The starting design was a 65-residue minibinder that laid its second and third helices against a protein-disulfide reductase from Heterotrichida.

Target: MQSVIGDFFLSRDSEISYADVEKCQVVGLYYTAGWCPPCRTFNPVLLEFYNDVNYPDKRFEVIQITSDQDEISFNEYFNGMPWVAIPFNDPRVKTLKSKFKVTGIPLLLLLNRDGTLAHGTARADIQTEGPPCFERWITQFYA

Starting binder: NNFEESVTEEEYKRMFSRMREYYSSRFVEMEKKYPIDSPEFQAFDASFDEAYRMFMRIEEIIESR

Folding the sequences together gives this model.
Amino acid sequence: MQSVIGDFFLSRDSEISYADVEKCQVVGLYYTAGWCPPCRTFNPVLLEFYNDVNYPDKRFEVIQITSDQDEISFNEYFNGMPWVAIPFNDPRVKTLKSKFKVTGIPLLLLLNRDGTLAHGTARADIQTEGPPCFERWITQFYA
Amino acid sequence: NNFEESVTEEEYKRMFSRMREYYSSRFVEMEKKYPIDSPEFQAFDASFDEAYRMFMRIEEIIESR
């Protein structure tokens, strides 16, 4: 997966290595923007899910991929998030949209260990099932 | 469609900027007025999805030129 998502990521407080991301059982790419209404509606749901499935042990990492218009907008939006992001000026923002043929936001894609797509409808699962869907993902895609 | 095929990069940037401004400001008003599970909010979200897909189609066309 490192060849797809890269070596480092941004968090609110620091830089996060691929080694730290790799420790999580499930890694998701979250395509989003601060100006996007359904993104704003989904964020509290994703936040609650993220905190739930990561307690007491961190098992799920989210890598935010911005469609914000400028770095200031990106920083203001990302500042409220507990997960990691591709930096605003990083070429991976564009290449990860192209690789997975992203045509809509919000979109949450779960990756296989080799960086290929494991699951494309994680947002819907979270909204309809809540935290129980995480255990189902483990069984179906990561067993 | 012929409209999407003819959009210049400069026109695209202006149109997308206007779309972002509309939806960002309109979300604030919708959030005050309606529950997120209301028919009104659902229609608003659907209108966003349609607009965003159009802009992504136009972007793809521009990048292929």
């Amino acid at each position: 997966m490192q060849s797809v998502i890269g070596d480092f990521f941004l968090s609110r407080d620091s830089e996060i290595s691929y080694a730290d991301v790799e420790k999580c059982q499930v890694v998701g790419l979250y395509y989003t923007a601060g100006w996007c209404p359904p993104c704003r509606t989904f964020n509290p749901v994703l936040l609650e899910f993220y905190n739930d499935v990561n307690y007491p042990d961190k098992r799920f990492e989210v890598i935010q991929i911005t469609s914000d218009q400028d770095e200031i907008s990106f920083n203001e939006y990302f500042n409220g998030m507990p997960w990691v992001a591709i930096p605003f000026n990083d070429p991976r923002v564009k290449t990860l949209k192209s690789k997975f043929k992203v045509t809509g936001i919000p979109l949450l894609l779960l990756l296989n260990r080799d960086g290929t797509l494991a699951h494309g409808t994680a947002r819907a699962d979270i909204q309809t099932e809540g935290p129980p869907c995480f255990e189902r993902w483990i069984t179906q895609f990561y067993a | 469609n012929n409209f999407e095929e003819s959009v210049t990069e400069e026109e695209y940037k202006r149109m997308f900027s206007r779309m972002r401004e509309y939806y960002s400001s309109r979300f604030v008003e919708m959030e005050k007025k309606y529950p997120i599970d209301s028919p009104e909010f659902q229609a608003f979200d659907a209108s966003f999805d349609e607009a965003y897909r159009m802009f992504m189609r136009i972007e793809e066309i521009i990048e292929s030129r």

Helix 2 gathered Phe16, Met19, Arg20 and Ser24 around the target's Trp35, while Tyr23 and Phe27 met target Pro37. From helix 3, Phe48 spanned the target's Trp35-to-Pro38 stretch and Ile105, and Tyr52 and Met56 lay along the target loop at Thr103. All the structures here were modelled, so every effect on binding is a prediction rather than a measurement.

## Mutant 1

Now, when it came to F16D+M19Y+D49Y+Y52Q, predicted binding got far worse. Tyr49 and Gln52 both hydrogen-bonded to the backbone of target Ile105, but Asp16 and Gln52 let go of target Trp35, and Tyr19 only grazed it. The new bonds apparently could not make up for uncovering that large ring.

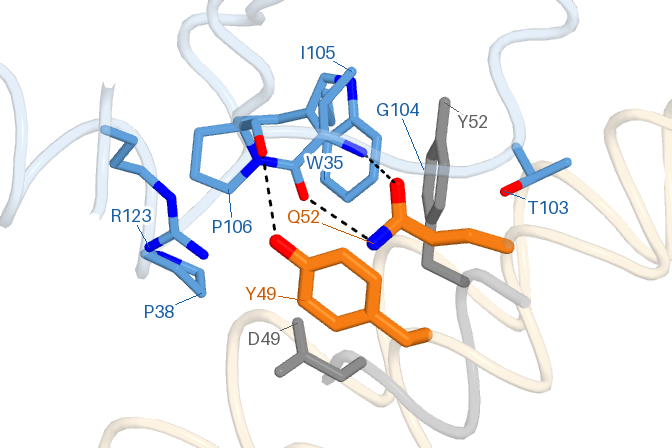
Y52Q and D49Y near target Trp35, Gly104 and Ile105, with old side chains gray, new ones orange and target residues blue. Here and below, any dashes link polar atoms that lie close in one sampled model; the discussion ignores those that don't recur across predictions.

## Mutant 2

Given F27G+F44V+R53E+M56Q, the mutant was expected to fall far short of the incumbent, still the starting design. No reliable pose emerged. Both phenylalanines had rested on target Pro37, and shrinking them together may have left it too bare.

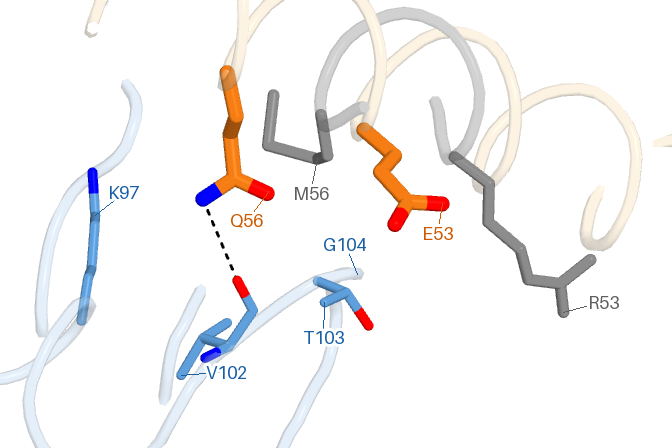
M56Q and R53E beside target Val102, Thr103 and Gly104.

## Mutant 3

Let's talk about R20L+F27W+D45F. It badly hurt predicted binding, and the model could not place the binder with confidence. Arg20 had lain against target Trp35 and Gln69; leucine lacks its reach and polar tip, while tryptophan at 27 may have crowded target Pro37.

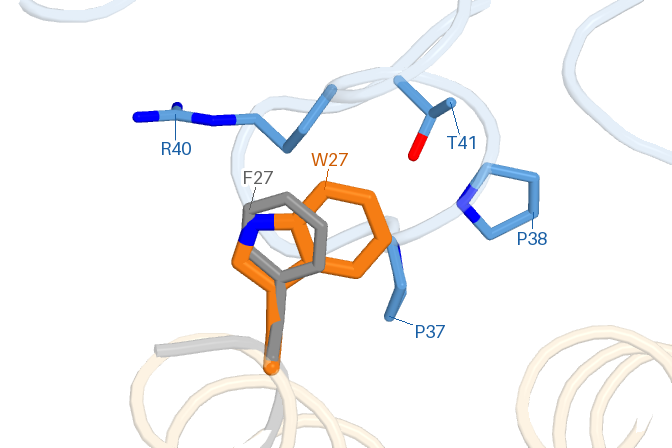
F27W, overlaid on the earlier pose, near target Pro37 and Arg40.

## Mutant 4

With F16G+M19S+F27L, modelled binding dropped sharply, leaving no trustworthy pose. Phe16 and Met19 had both covered target Trp35, and glycine and serine offer little surface to an indole ring.

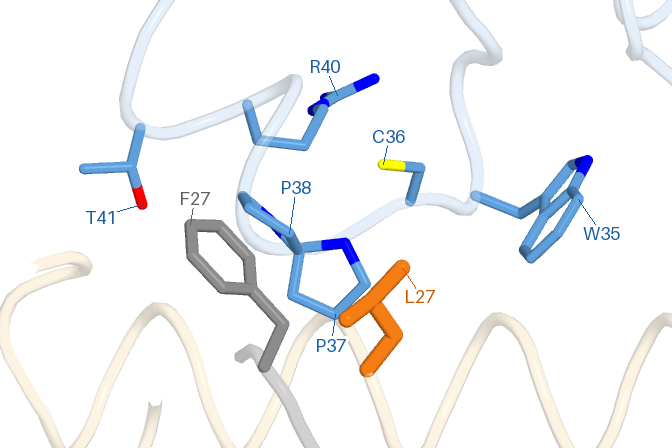
F27L, overlaid on the earlier pose, beside target Pro37 and Arg40.

## Mutant 5

Given S24A+F27G+V28R+D45Y, the mutant was expected to surpass the incumbent. Where Asp45 had only brushed target Pro37 and Pro38, Tyr45 packed against both and hydrogen-bonded to target Thr41. Aromatic rings suit proline's flat face, so this plausibly offset the ring lost at 27. Ala24 kept its hold on target Trp35, and Arg28 made no lasting contact. No replacement was isolated, and all four went forward in the new incumbent.

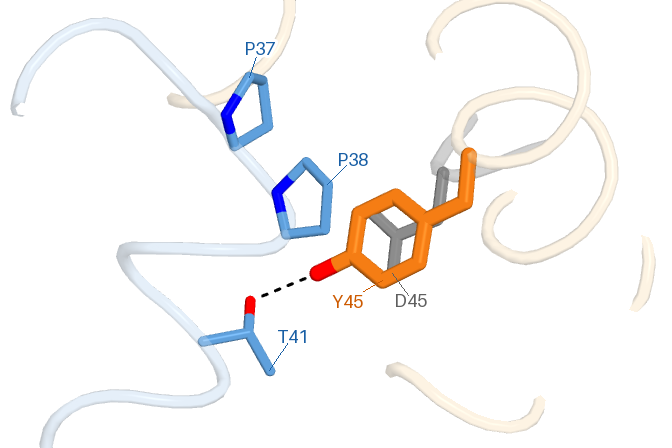
D45Y with target Pro37, Pro38 and Thr41.

## Mutant 6

Let's talk about Y23L+E31P+Y52V. It did great harm to predicted binding, and no pose was convincing. Tyr23 had sat on target Pro37, and Tyr52 had bridged target Trp35 and the Thr103-to-Ile105 loop. Smaller aliphatic groups probably covered less, and Pro31 may have distorted helix 2.

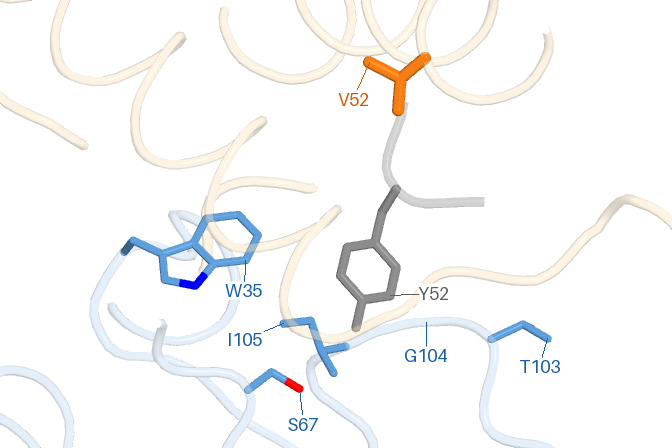
Y52V, overlaid on the earlier pose, between target Trp35 and Ile105.

## Mutant 7

Now, for M19E+A24W+F48Y+D49W, computed binding got much worse. The pose was uncertain, but the old contacts suggested why: Glu19 brought a charge and Trp24 considerable bulk to positions against target Trp35, while Tyr48 added a hydroxyl in a largely nonpolar spot.

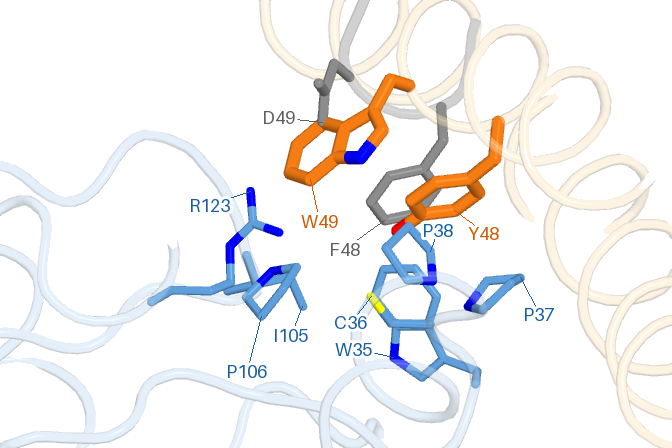
F48Y and D49W near target Trp35, Pro38 and Ile105.

## Mutant 8

Given F16Y+R53A+E63D, the mutant was expected to bind better than the incumbent. Tyr16 only skimmed target Trp35 and Ser67, where phenylalanine had packed against the tryptophan. Ala53 grazed target Thr103 as arginine had, and Asp63 preserved the salt bridge to target Lys94. These contacts did not explain the gain, but all three replacements were kept.

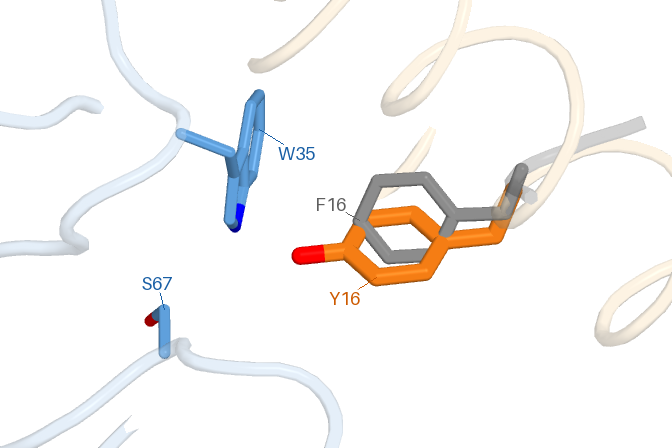
F16Y beside target Trp35 and Ser67.

## Mutant 9

Let's talk about Y23A+I36V+Y52W. It severely weakened predicted binding, with no dependable placement. Ala23 gave up the ring that had met target Pro37, and Val36 shortened a side chain that had reached target Thr41. The incumbent's Tyr52 hydrogen-bonded to target Ser67 through a hydroxyl that the bulkier tryptophan lacks.

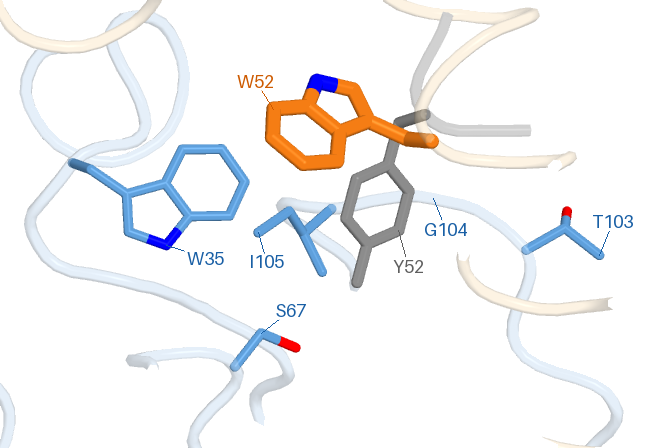
Y52W with target Trp35, Ser67 and Ile105.

## Mutant 10

When it came to Y16N+R20I+I36N+F48V, modelled binding fell steeply and the pose became unreliable. Valine could hardly span target Trp35, Cys36, both prolines and Ile105 as Phe48 had. Like Ile20, it is also beta-branched, which suits a helix less well.

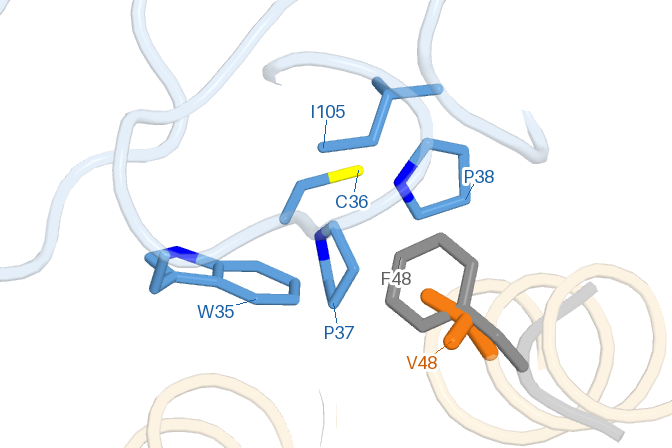
F48V facing target Trp35, Pro37, Pro38 and Ile105.

## Mutant 11

Given R14E+F41M+F44L, the mutant was expected to outdo the incumbent. Leu44 took over the phenylalanine's packing on target Pro37, while binder positions 14 and 41 had no steady target contact before or after. Binder Arg28 now lay near target Arg40, an unpromising pairing of like charges, so the contacts left the improvement unexplained. This mutant became the incumbent.

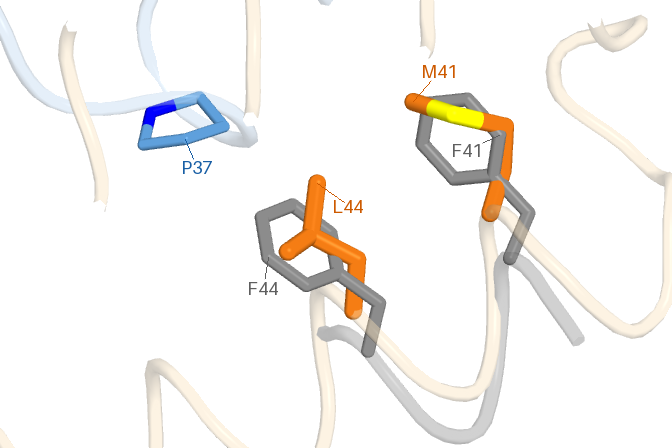
F44L and F41M, shown with target Pro37.

## Mutant 12

Let's talk about Y16F+R20H+Y23F+F48Y. It hurt predicted binding greatly, and no credible pose remained. Apart from His20, which shortened the side chain serving target Trp35 and Gln69, these replacements merely removed or added hydroxyls. Tyr48 had also appeared in mutant 7, hinting that its nonpolar surroundings disfavored one.

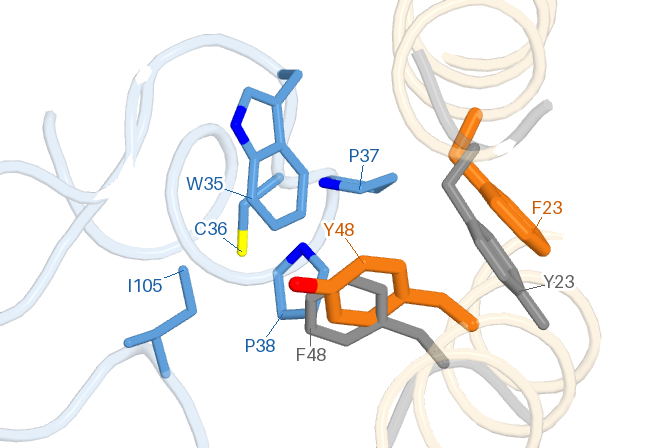
F48Y and Y23F around target Trp35, Pro37 and Pro38.

## Mutant 13

Now, with R28D+Y45W+F48W, computed binding got far worse, and the binder found no secure position. Asp28 might have complemented target Arg40, but any benefit was hidden. Two tryptophans probably overfilled the space around the target prolines, and the hydroxyl that had bonded to target Thr41 was gone.

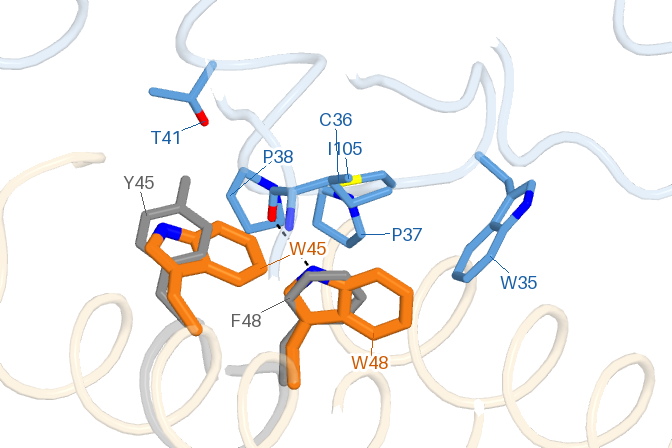
F48W and Y45W near target Trp35, Pro37, Pro38 and Thr41.

## Mutant 14

Given G27M+Y52I+M56L, the mutant was expected to trail the incumbent by a wide margin. Met27 gained packing on target Pro37 and Pro38, Leu56 spread along the Val102-to-Gly104 loop, and binder Tyr16 hydrogen-bonded to target Trp35 and Ser67. Yet Ile52 lost target Thr103 and the bond to Ser67, while binder Arg20, Tyr23 and Ala24 gave up packing on target Gln69, Pro37 and Trp35, respectively. The new contacts seemed a poor trade for the old.

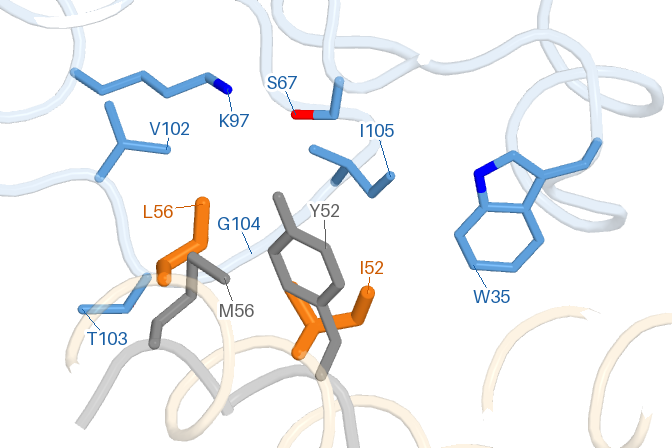
Y52I and M56L near target Trp35, Ser67, Val102 and Thr103.

## Mutant 15

Let's talk about A24P+A53S+D63T. It cost a great deal of predicted binding, leaving the pose unresolved. Proline likely kinked helix 2 just where Ala24 had touched target Trp35, and neutral Thr63 could not form a salt bridge with target Lys94.

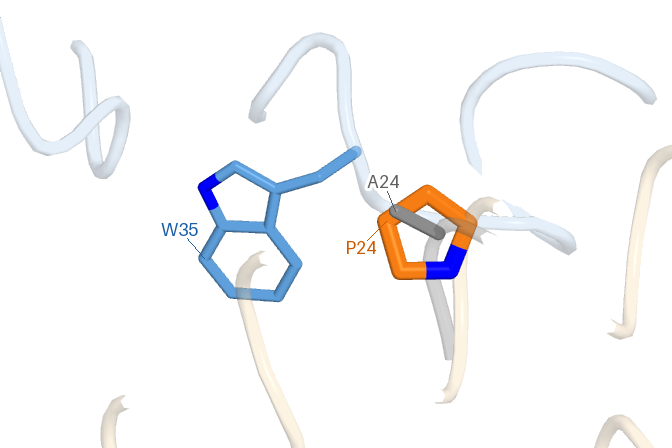
A24P next to target Trp35.

## Mutant 16

As for R20K+L44Q+Y45W+A53L, modelled binding got much worse. The binder adopted a different pose, in which Lys20, Trp45 and Leu53 had no stable contact and Gln44 merely brushed target Thr103. Leu44 and Tyr45 had both held target Pro37, so replacing them together may have released that anchor.

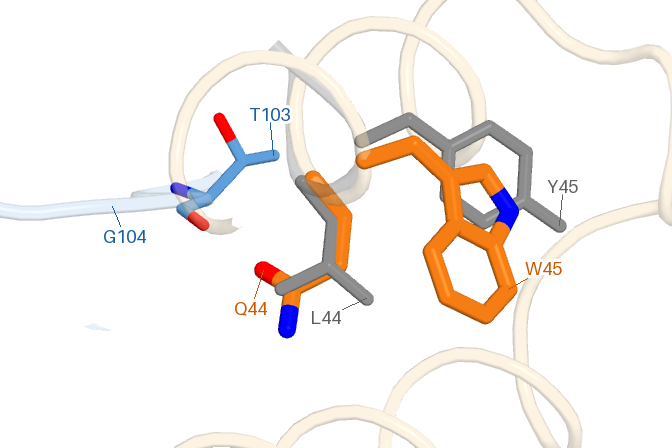
Y45W and L44Q near target Thr103 and Gly104, with the old binder overlaid on the new pose.

## Mutant 17

Given Y16W+Y23Q+E59Y, the mutant was expected to fall well below the incumbent, and its pose could not be trusted. Tyr16 had touched the target only lightly and Glu59 had no steady contact, so suspicion fell on Gln23, which removed a ring lying against target Trp35 and Pro37.

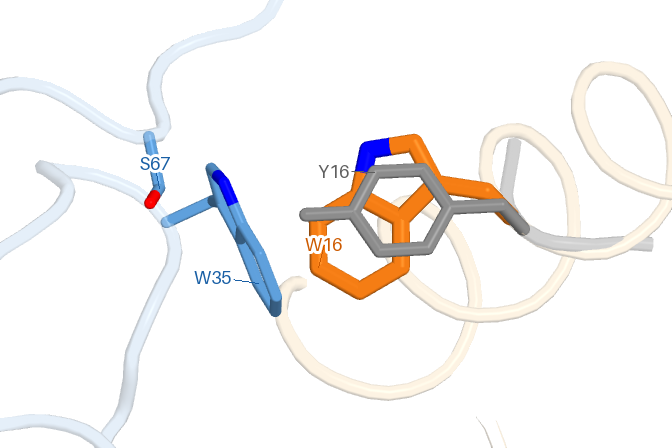
Y16W, overlaid on the earlier pose, beside target Trp35 and Ser67.

## Mutant 18

Let's talk about R20L+Y45Q+D49Y+M56L. It greatly reduced predicted binding. Tyr49 again bonded to the backbone of target Ile105, but Leu20 lost target Trp35, Leu56 only skimmed the target loop, and Gln45 held only target Pro38. The pose shifted, and binder Tyr23, Leu44 and Phe48 all came off target Pro37, suggesting that this proline mattered more than the added bond.

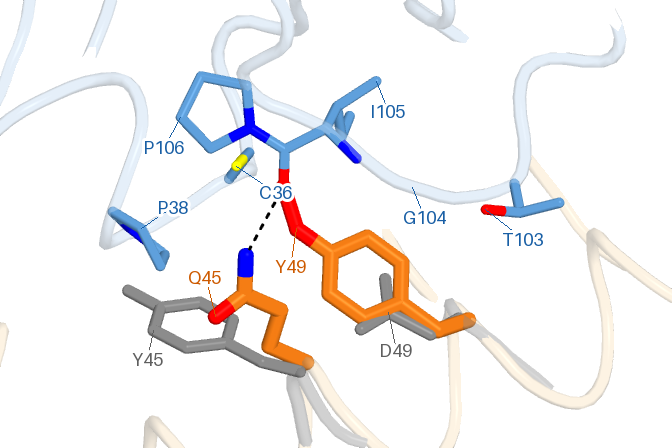
Y45Q and D49Y near target Pro38, Gly104 and Ile105, with the old binder overlaid on the new pose.

## Mutant 19

Now, when it came to Y45L+E59Q+D63L, computed binding got far worse. Leu45 lost the target prolines and Thr41, and the salt bridge to target Lys94 vanished. The binder sat differently, with Gln59 and Leu63 on target Trp35, Gly104 and Ile105, perhaps because two polar links that had set its orientation were missing.

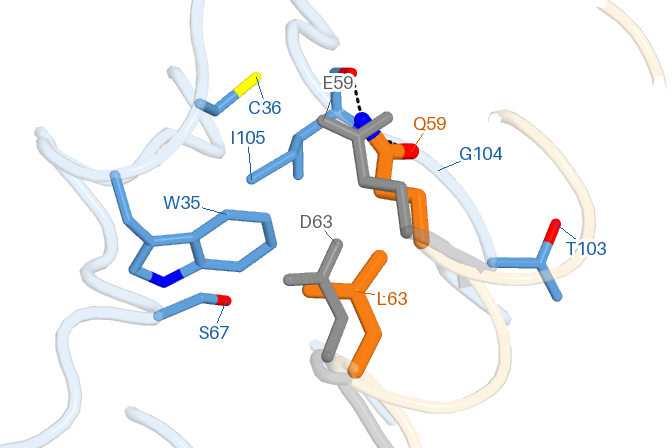
D63L and E59Q near target Trp35, Gly104 and Ile105, with the old binder overlaid on the new pose.

## The design and its target

The best design was mutant 11, which also carried the replacements from mutants 5 and 8. It was predicted to bind far better than the start, with a confidently modelled interface.

Final binder: NNFEESVTEEEYKEMYSRMREYYASRGREMEKKYPIDSPEMQALYASFDEAYAMFMRIEEIIDSR

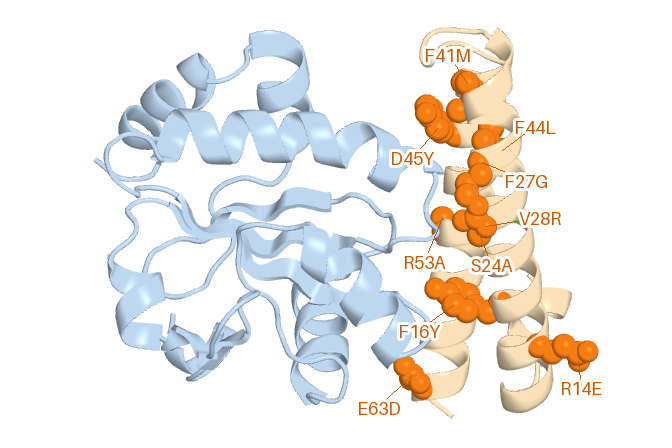
The final complex, with the target pale blue, the binder pale orange and side chains that differ from the start as orange spheres.

Because replacements always came in groups, the lessons for single positions are inferences. The predictions favored enclosing the target's Trp35 and Pro37. On binder helix 2, that meant nonpolar Met19, long Arg20, aromatic Tyr23 and a small residue at 24. On helix 3, it meant Phe48 at the center, Leu44 on target Pro37, and tyrosines at 45 and 52, whose rings packed while their hydroxyls could reach target Thr41 and Ser67. At the edges, the favored design had Ile36 on target Thr41, Met56 on target Thr103, and acidic residues at 31 and 63 pairing with target Arg40 and Lys94.

The predictions disfavored every mutant that replaced Arg20, Tyr23, Phe48, Tyr52 or the acquired Tyr45, even with a close relative. They also argued against prolines in helix 2, tryptophans in the tightly packed center, and any new contact gained at the price of uncovering the target's Trp35 or Pro37.